# Engineering a nanobody against an anti-sigma factor antagonist

The target is an anti-sigma factor antagonist from Rhodobacterales.

Target sequence: MNITSETTGDLQILTVHAQRIDAVAAIQFKDTVRELTADQDTAVVLDLSQVDFIDSSGLGAIVASMKQLGKERPLHLAGLTPIVSKVFALTRMERVFKIFKSPHEAVQIDEAKSA

Starting nanobody, numbered sequentially rather than by an antibody scheme: QVQLVESGGGLVQPGGSLRLSCAASGFSLGGPFMNWVRQPPGKGLEWVSGIMADDSFETYADSVEGRFTIIRDNDKKMVYLQMTSLKTEDTAVYYCAKDVQFDMDPDGLEVTPSSEGQGTQVTVSS

Predicted structure:
Amino acid sequence: MNITSETTGDLQILTVHAQRIDAVAAIQFKDTVRELTADQDTAVVLDLSQVDFIDSSGLGAIVASMKQLGKERPLHLAGLTPIVSKVFALTRMERVFKIFKSPHEAVQIDEAKSA
Amino acid sequence: QVQLVESGGGLVQPGGSLRLSCAASGFSLGGPFMNWVRQPPGKGLEWVSGIMADDSFETYADSVEGRFTIIRDNDKKMVYLQMTSLKTEDTAVYYCAKDVQFDMDPDGLEVTPSSEGQGTQVTVSS
């Protein structure tokens, strides 16, 4: 799965360059996130702005990635598309994750807290 | 081959309790996020609950939170749905599912399980 990493301040931004996170992609998604996050200890923001389909396996892969990072390294989400946002509301996943409108919003809030 | 067999449905009065069972075979239960979906009479499928492979995370639809509990036993290859405080609105055919797809349609999100058995009927009636 094509995921790119950028570090801005105290955040690692992972951008998912795929339209779908589903049962076919779930293992590769989790493994790729694990590889990209292995050498850092900062909070992670997952930019899902290009993702317009997610199934229950995709949800599970995101939760698994959060657990893999551990309690000291939060996983946040950003840029949920309308259908993915409704899936998160339906499944109550918005209670689990801090969700930003965009990665830029996450960076602005993080910088304000550090000031 | 994936097989999911639901059981434990029945007729129950409002306020009653029921425990549904799902026997799973043909895949590793240690991997997938397992789900319950239901189909009320004359309506489409709706998602009810899901649980991760390691049972450390479960989530519920608003309509059942606080009343239903999803339980996973990987050693026995079983998933359960413990239902309490049942309402007439809970009347439906209940399906256990390995993968659930969500599609947008004019009336909201449409739920499609990737595999389904016959389901098990739950009827909540006075």

All structures and changes in binding described here are computational predictions, not laboratory measurements.

## 1. D103R/V111I

D103R/V111I ranks better than the starting nanobody and becomes the incumbent, the design on which new variants are built. Binder Asp103 grazes target Phe53 and Ile83, arginine grazes only Ile83, and position 111 makes no lasting contact either way. These contacts do not explain the gain.

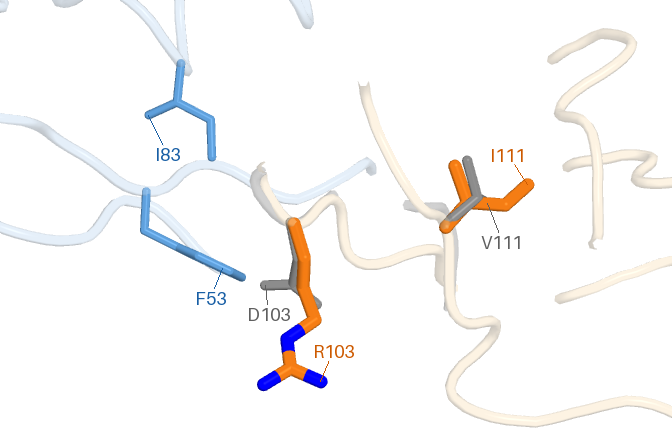
D103R/V111I near target Phe53 and Ile83, with old side chains gray, new ones orange and target residues blue. Each close-up shows one of several predicted models, with close polar atoms joined by dashes; only those that persist from model to model count as bonds in the text.

## 2. F33V/L109V

Predicted binding is far weaker with F33V/L109V, so the incumbent stands. Binder position 33 still meets target Ser56, but shortening Leu109 loses target Val87. That missing hydrophobic contact may be responsible, although neither substitution is tested alone.

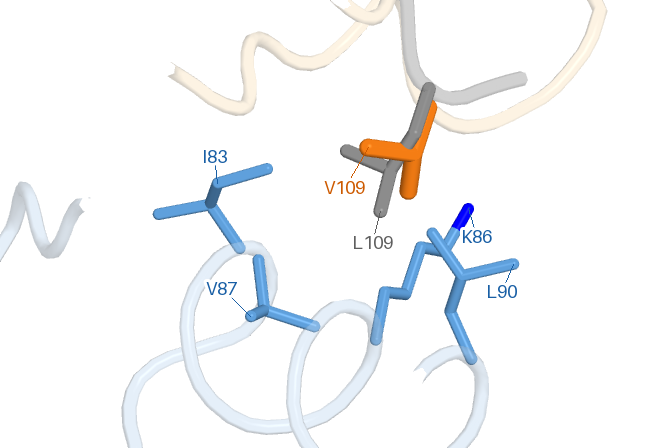
L109V beside target Ile83, Lys86, Val87 and Leu90.

## 3. D55E/T59S

D55E/T59S ranks worse and is dropped. Binder position 55 has no persistent contact in either form, and serine preserves Thr59's hydrogen bond to the backbone of target Thr91, leaving the decline unexplained.

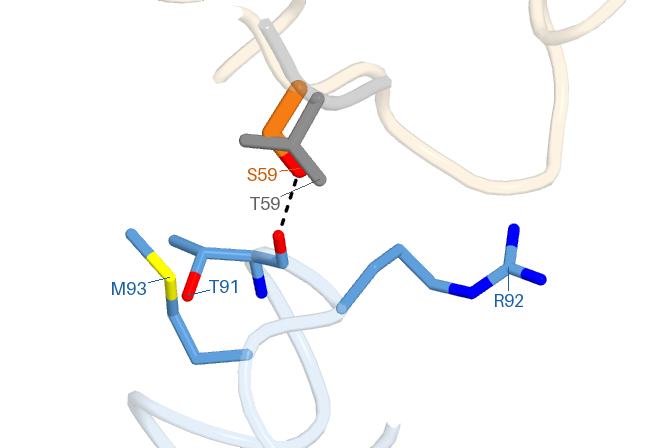
T59S with target Thr91, Arg92 and Met93.

## 4. D55S/D99P

D55S/D99P is predicted to be deleterious and is not kept. Binder Asp99 hydrogen-bonds to target Ser56 and Ser57, despite lying near the like charge of target Asp55. Proline exchanges these bonds for contact with target Ala23 and may also constrain the loop unfavorably. Binder position 55 remains unengaged.

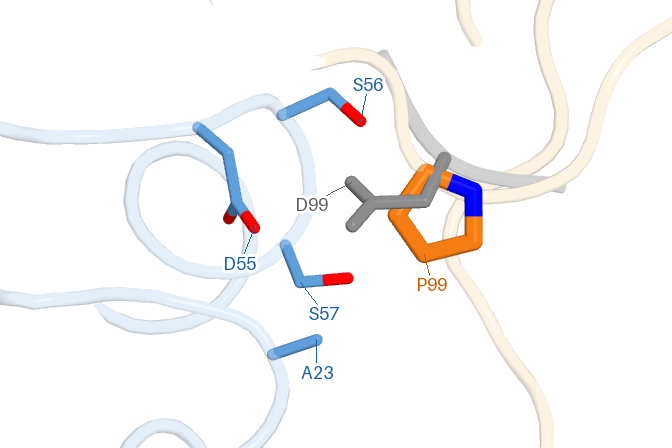
D99P among target Ala23, Asp55, Ser56 and Ser57.

## 5. Q101I/M104L

Q101I/M104L is predicted to be neutral, and the incumbent stays. The binder's Ile101 rests on target Phe53 as glutamine does, while Leu104 keeps methionine's contacts with target Ile83 and Lys86. Both sites appear to accept other side chains of similar size.

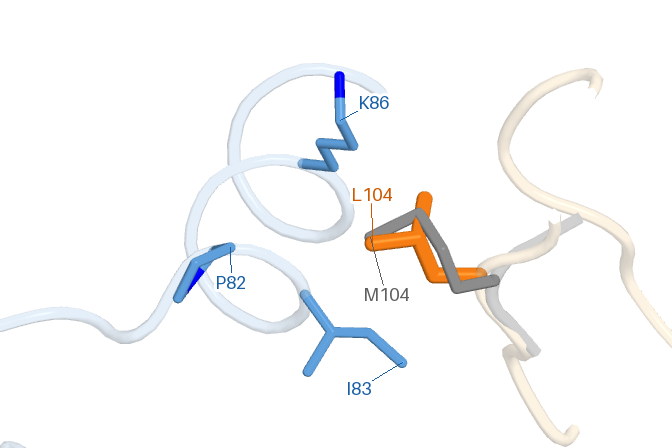
M104L beside target Pro82, Ile83 and Lys86.

## 6. F57W/F102P

F57W/F102P ranks far worse and is rejected. Binder position 57 trades target Met93 for Met66, while position 102 loses target Asp55 and Leu90 and gains Lys86. The nanobody shifts, and its Asn35 no longer hydrogen-bonds to target Ser56. Either the bulkier tryptophan or the rigid proline could disturb the fit.

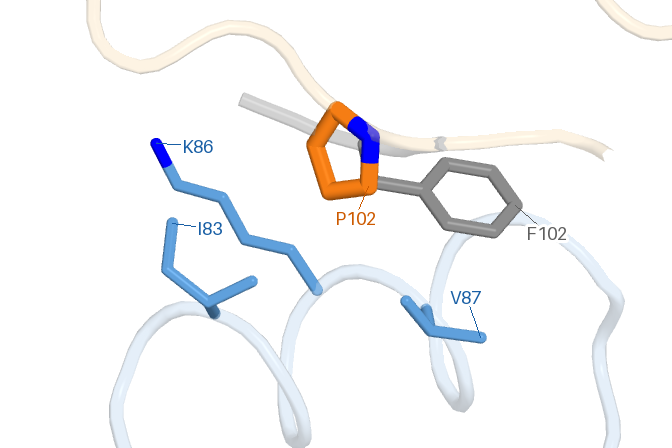
F102P near target Ile83, Lys86 and Val87, with the old binder superimposed on the new pose.

## 7. F57A/M104L

F57A/M104L sharply reduces predicted binding and is discarded. Binder Phe57 lies against target Val63, Met93 and Val96, a hydrophobic patch that alanine fails to reach. Because M104L keeps its contacts and is tolerated in variant 5, losing the ring is the likely cause.

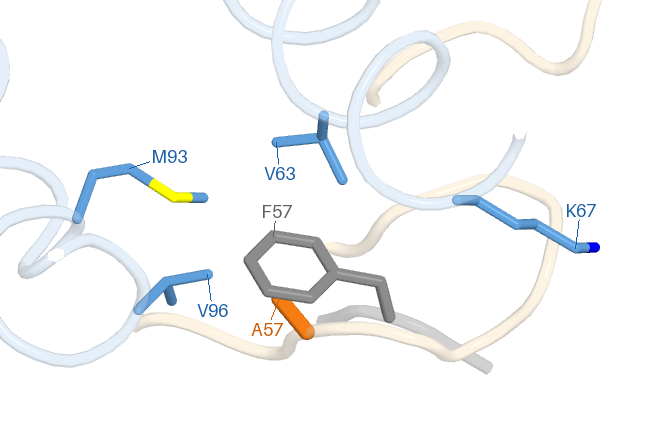
F57A facing target Val63, Lys67, Met93 and Val96.

## 8. V100Q/F102S

V100Q/F102S is predicted to be severely damaging and is set aside. In the incumbent, the backbone of Val100 hydrogen-bonds to target Ser56, and Phe102 contacts target Asp55, Val87 and Leu90. The variant cannot be placed reliably, so its contacts are unknown, but a small polar serine seems unlikely to replace that packing.

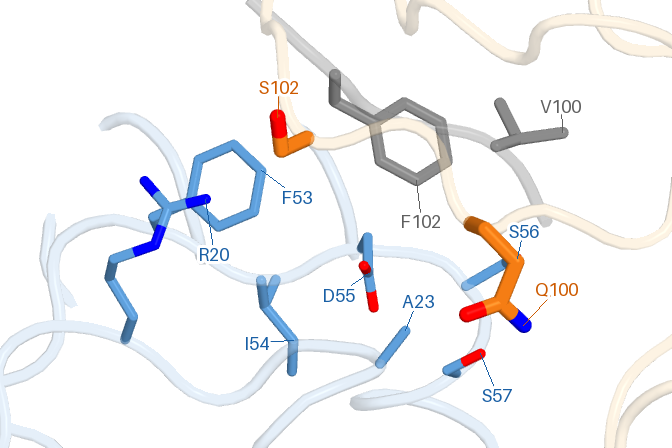
V100Q/F102S overlaid on the earlier pose, near target Phe53, Asp55 and Ser56.

## 9. M52D/D99M

Predicted binding is essentially unchanged by M52D/D99M, which is not adopted. Binder position 52 swaps packing against target Val63 and Ala64 for a salt bridge to Lys67. The binder's Met99 sheds both aspartate's hydrogen bonds and its like-charge pairing with target Asp55. Gains and losses may cancel.

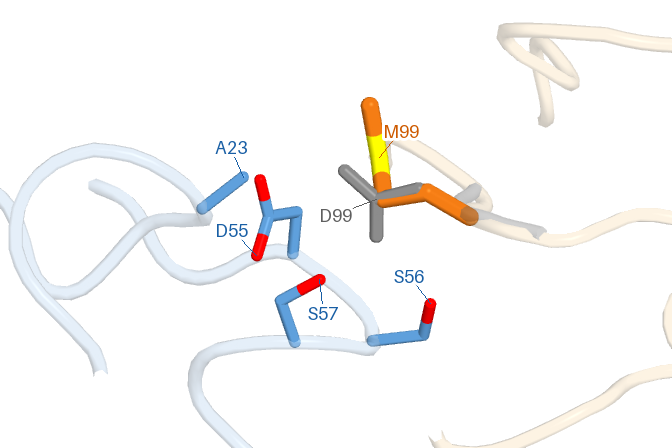
D99M among target Ala23, Asp55, Ser56 and Ser57.

## 10. F33V/M52Y/S114R

F33V/M52Y/S114R improves predicted binding and becomes the incumbent. Where binder Met52 meets target Val63 and Ala64, tyrosine spans Leu59, Gly60, Val63 and Met93. The binder's Val33 retains target Ser56, and its Arg114 only brushes target Ala23. Nearby, binder Ala53 and Phe57 both gain target Lys67, and Phe57 also reaches target Met66.

A flat ring suits the helix surface left open by a glycine, so tyrosine plausibly contributes, although it is not isolated. The presence of F33V here also casts more suspicion on L109V in variant 2.

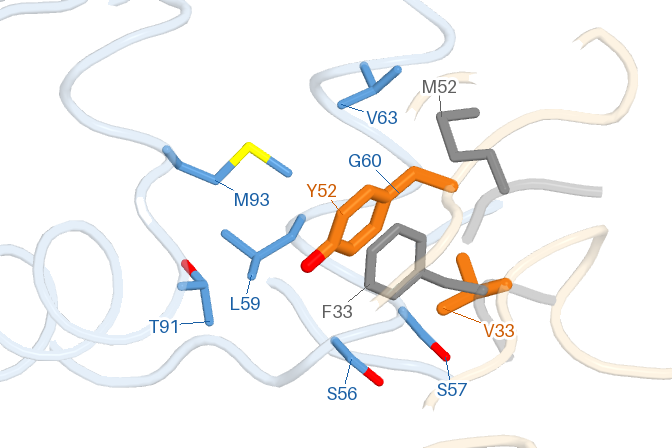
M52Y and F33V against target Ser56, Leu59, Gly60, Val63 and Met93.

## 11. N35S/Y52I

N35S/Y52I ranks far below the new incumbent and is dropped. Serine loses binder Asn35's hydrogen bond to target Ser56. Isoleucine keeps target Val63 and Met93 but gives up Leu59 and Gly60. Either loss could matter.

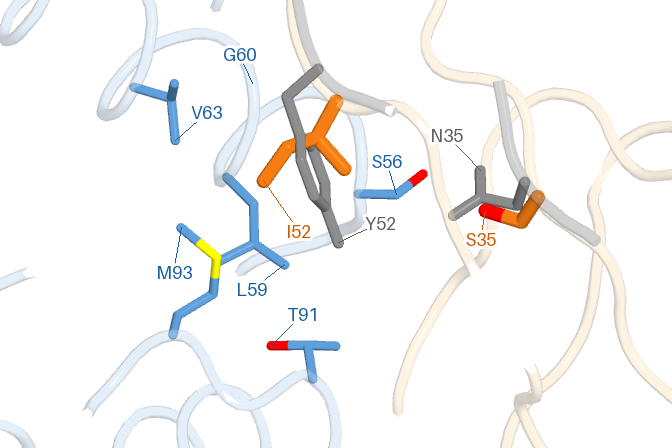
N35S/Y52I with target Ser56, Leu59, Gly60, Val63 and Met93.

## 12. F57G/T59V/F102W

With F57G/T59V/F102W, predicted binding is much weaker, and the incumbent remains. No dependable pose emerges. Glycine removes the ring covering target Val63, Met66, Lys67 and Val96, valine lacks a hydroxyl for the backbone of target Thr91, and tryptophan may crowd binder Phe102's site. Their effects cannot be separated.

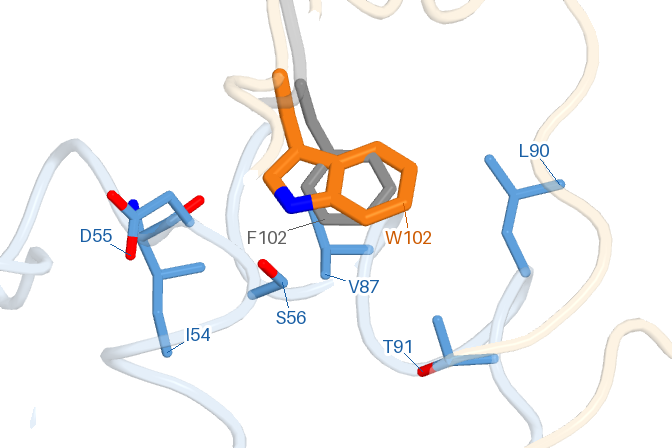
F102W near target Asp55, Val87, Leu90 and Thr91.

## 13. D99Y/V100L

D99Y/V100L is predicted to be tolerated, without displacing the incumbent. Tyrosine only skims target Ser56 and Ser57, where aspartate forms hydrogen bonds, but removing the charge may compensate. Binder Leu100 keeps valine's hydrogen bonds to target Ser56, as is reasonable for bonds made by the backbone.

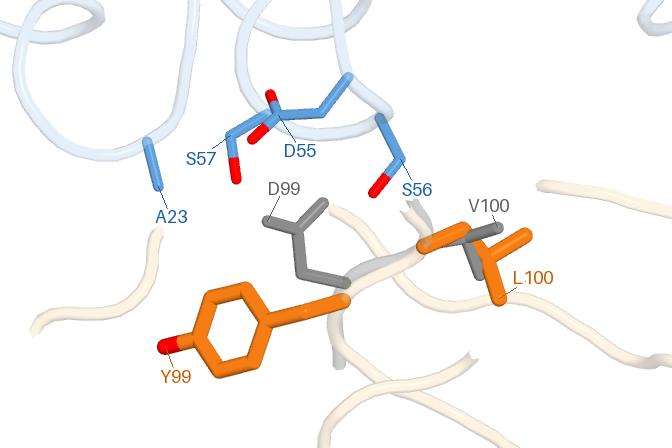
D99Y/V100L beside target Ala23, Asp55, Ser56 and Ser57.

## 14. K98Q/L109F

K98Q/L109F ranks about level with the incumbent and is not carried forward. Binder position 98 has only glancing contact with target Ser56 in either form. Phenylalanine preserves leucine's contacts with target Lys86, Val87 and Leu90, suggesting room for a larger hydrophobic group.

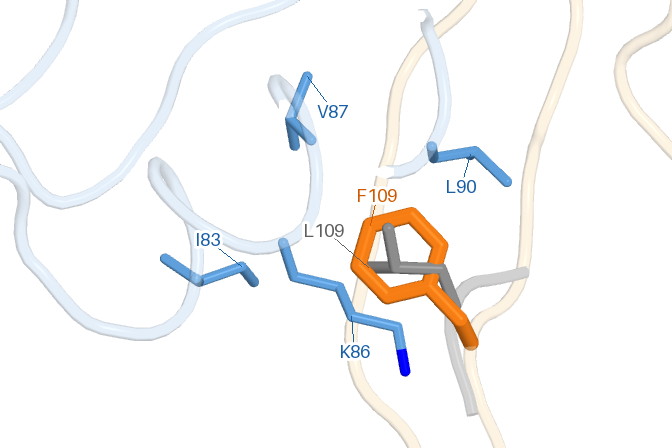
L109F against target Ile83, Lys86, Val87 and Leu90.

## 15. V33S/L109Q

Predicted binding is reduced by V33S/L109Q, which is rejected. Binder Ser33 adds a hydrogen bond to target Ser56, but glutamine loses target Lys86 and Val87, retaining only Leu90. A polar amide probably suits this largely hydrophobic helix face less well than leucine.

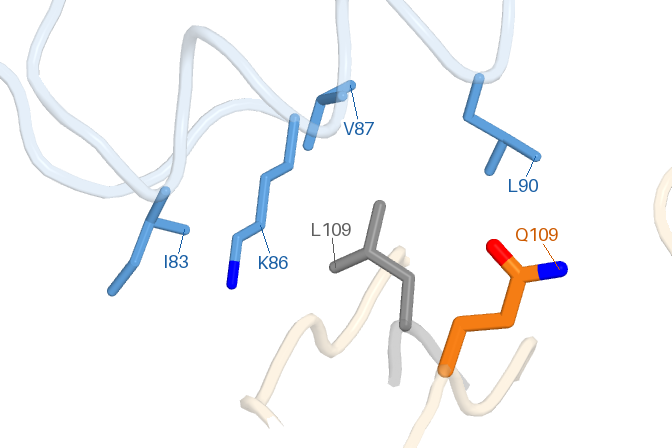
L109Q beside target Ile83, Lys86, Val87 and Leu90.

## 16. Y52G/D99P

Y52G/D99P is predicted to be highly deleterious and is discarded. Its placement is too uncertain to assign contacts. It removes both the ring lying across target Leu59, Gly60, Val63 and Met93 and the carboxylate bonded to target Ser56 and Ser57, and either removal may contribute.

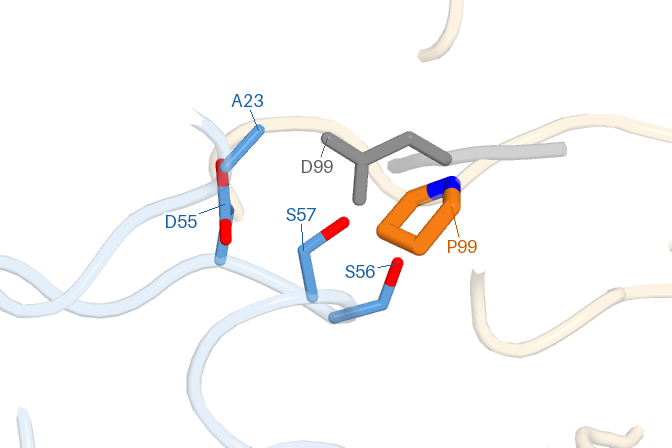
D99P overlaid on the earlier pose, with target Ala23, Asp55, Ser56 and Ser57.

## 17. S56G/D99L

S56G/D99L is predicted to be advantageous and becomes the incumbent. Binder Leu99 gives up aspartate's hydrogen bonds but lies against target Ala23 and Asp55 without charge repulsion, plausibly a favorable exchange. Binder position 56 has no stable contact before or after, although glycine could help indirectly through loop shape.

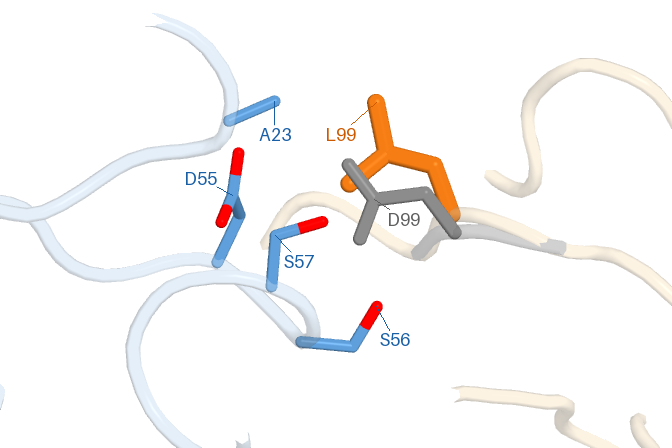
D99L among target Ala23, Asp55, Ser56 and Ser57.

## 18. F57E/L99F/L109I

F57E/L99F/L109I ranks far worse, leaving the incumbent in place. Glutamate forms a salt bridge with target Lys67, but loses target Met93 and brings charge onto a hydrophobic patch. Binder position 99 loses target Ala23 and Asp55, and position 109 loses target Ile83 and Val87. The hydrogen bond from binder Asn35 to target Ser56 also disappears. All three substitutions may share the cost.

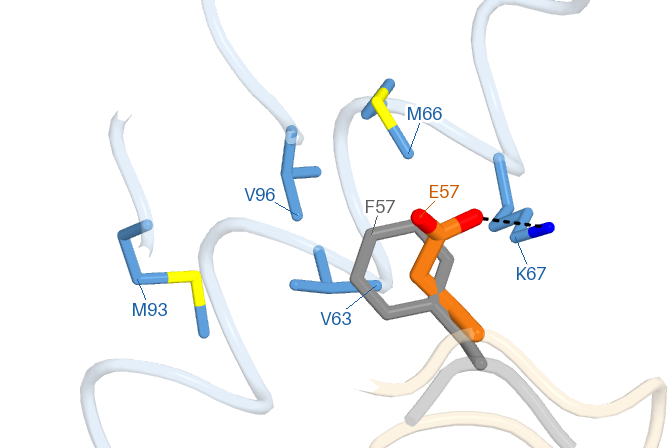
F57E facing target Val63, Met66, Lys67, Met93 and Val96.

## The resulting design

Variant 17 is the best overall and ranks far better than the start. It carries F33V/M52Y/S56G/D99L/D103R/V111I/S114R, and its interface is predicted with confidence.

Final sequence: QVQLVESGGGLVQPGGSLRLSCAASGFSLGGPVMNWVRQPPGKGLEWVSGIYADDGFETYADSVEGRFTIIRDNDKKMVYLQMTSLKTEDTAVYYCAKLVQFRMDPDGLEITPRSEGQGTQVTVSS

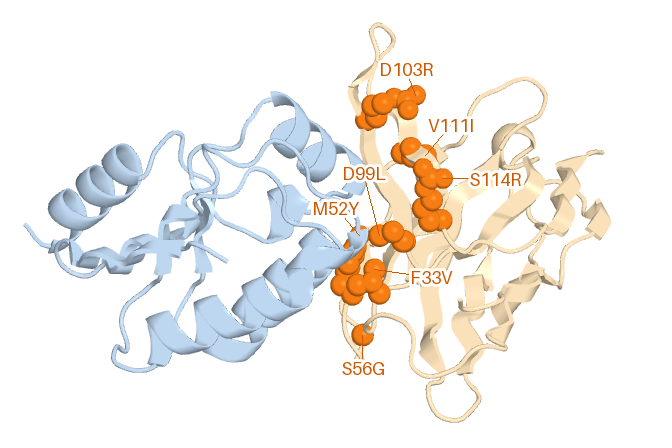
The final complex, with the target pale blue, the binder pale orange and side chains that differ from the start as orange spheres.

## What this target wants from a binder

The predictions favor hydrophobic coverage of two target surfaces, although every preference is inferred from combined substitutions. Binder Tyr52 and Phe57 cover the patch around target Leu59, Val63, Met93 and Val96. Binder Trp47, Phe102, Met104 and Leu109 cover the helix from target Ile83 to Thr91. Leucine appears acceptable at binder position 104 and phenylalanine at 109, whereas every variant whose residue 109 loses target Val87 ranks lower.

Polar contacts complete the modelled interface. Binder Asn35 and the backbone of Val100 hydrogen-bond to target Ser56, and binder Thr59 to the backbone of target Thr91. Binder Asp55, Asp62 and Glu65 pair with target Lys67, Arg92 and Arg95, respectively. At binder position 99, beside target Asp55, the favored design has leucine, though removing the charge does not always improve the ranking.

On the binder, the predictions argue against replacing Phe57 or Phe102, even with tryptophan, placing proline at 99, shortening Asn35, changing Tyr52 to isoleucine or glycine, and putting a polar or beta-branched side chain at 109.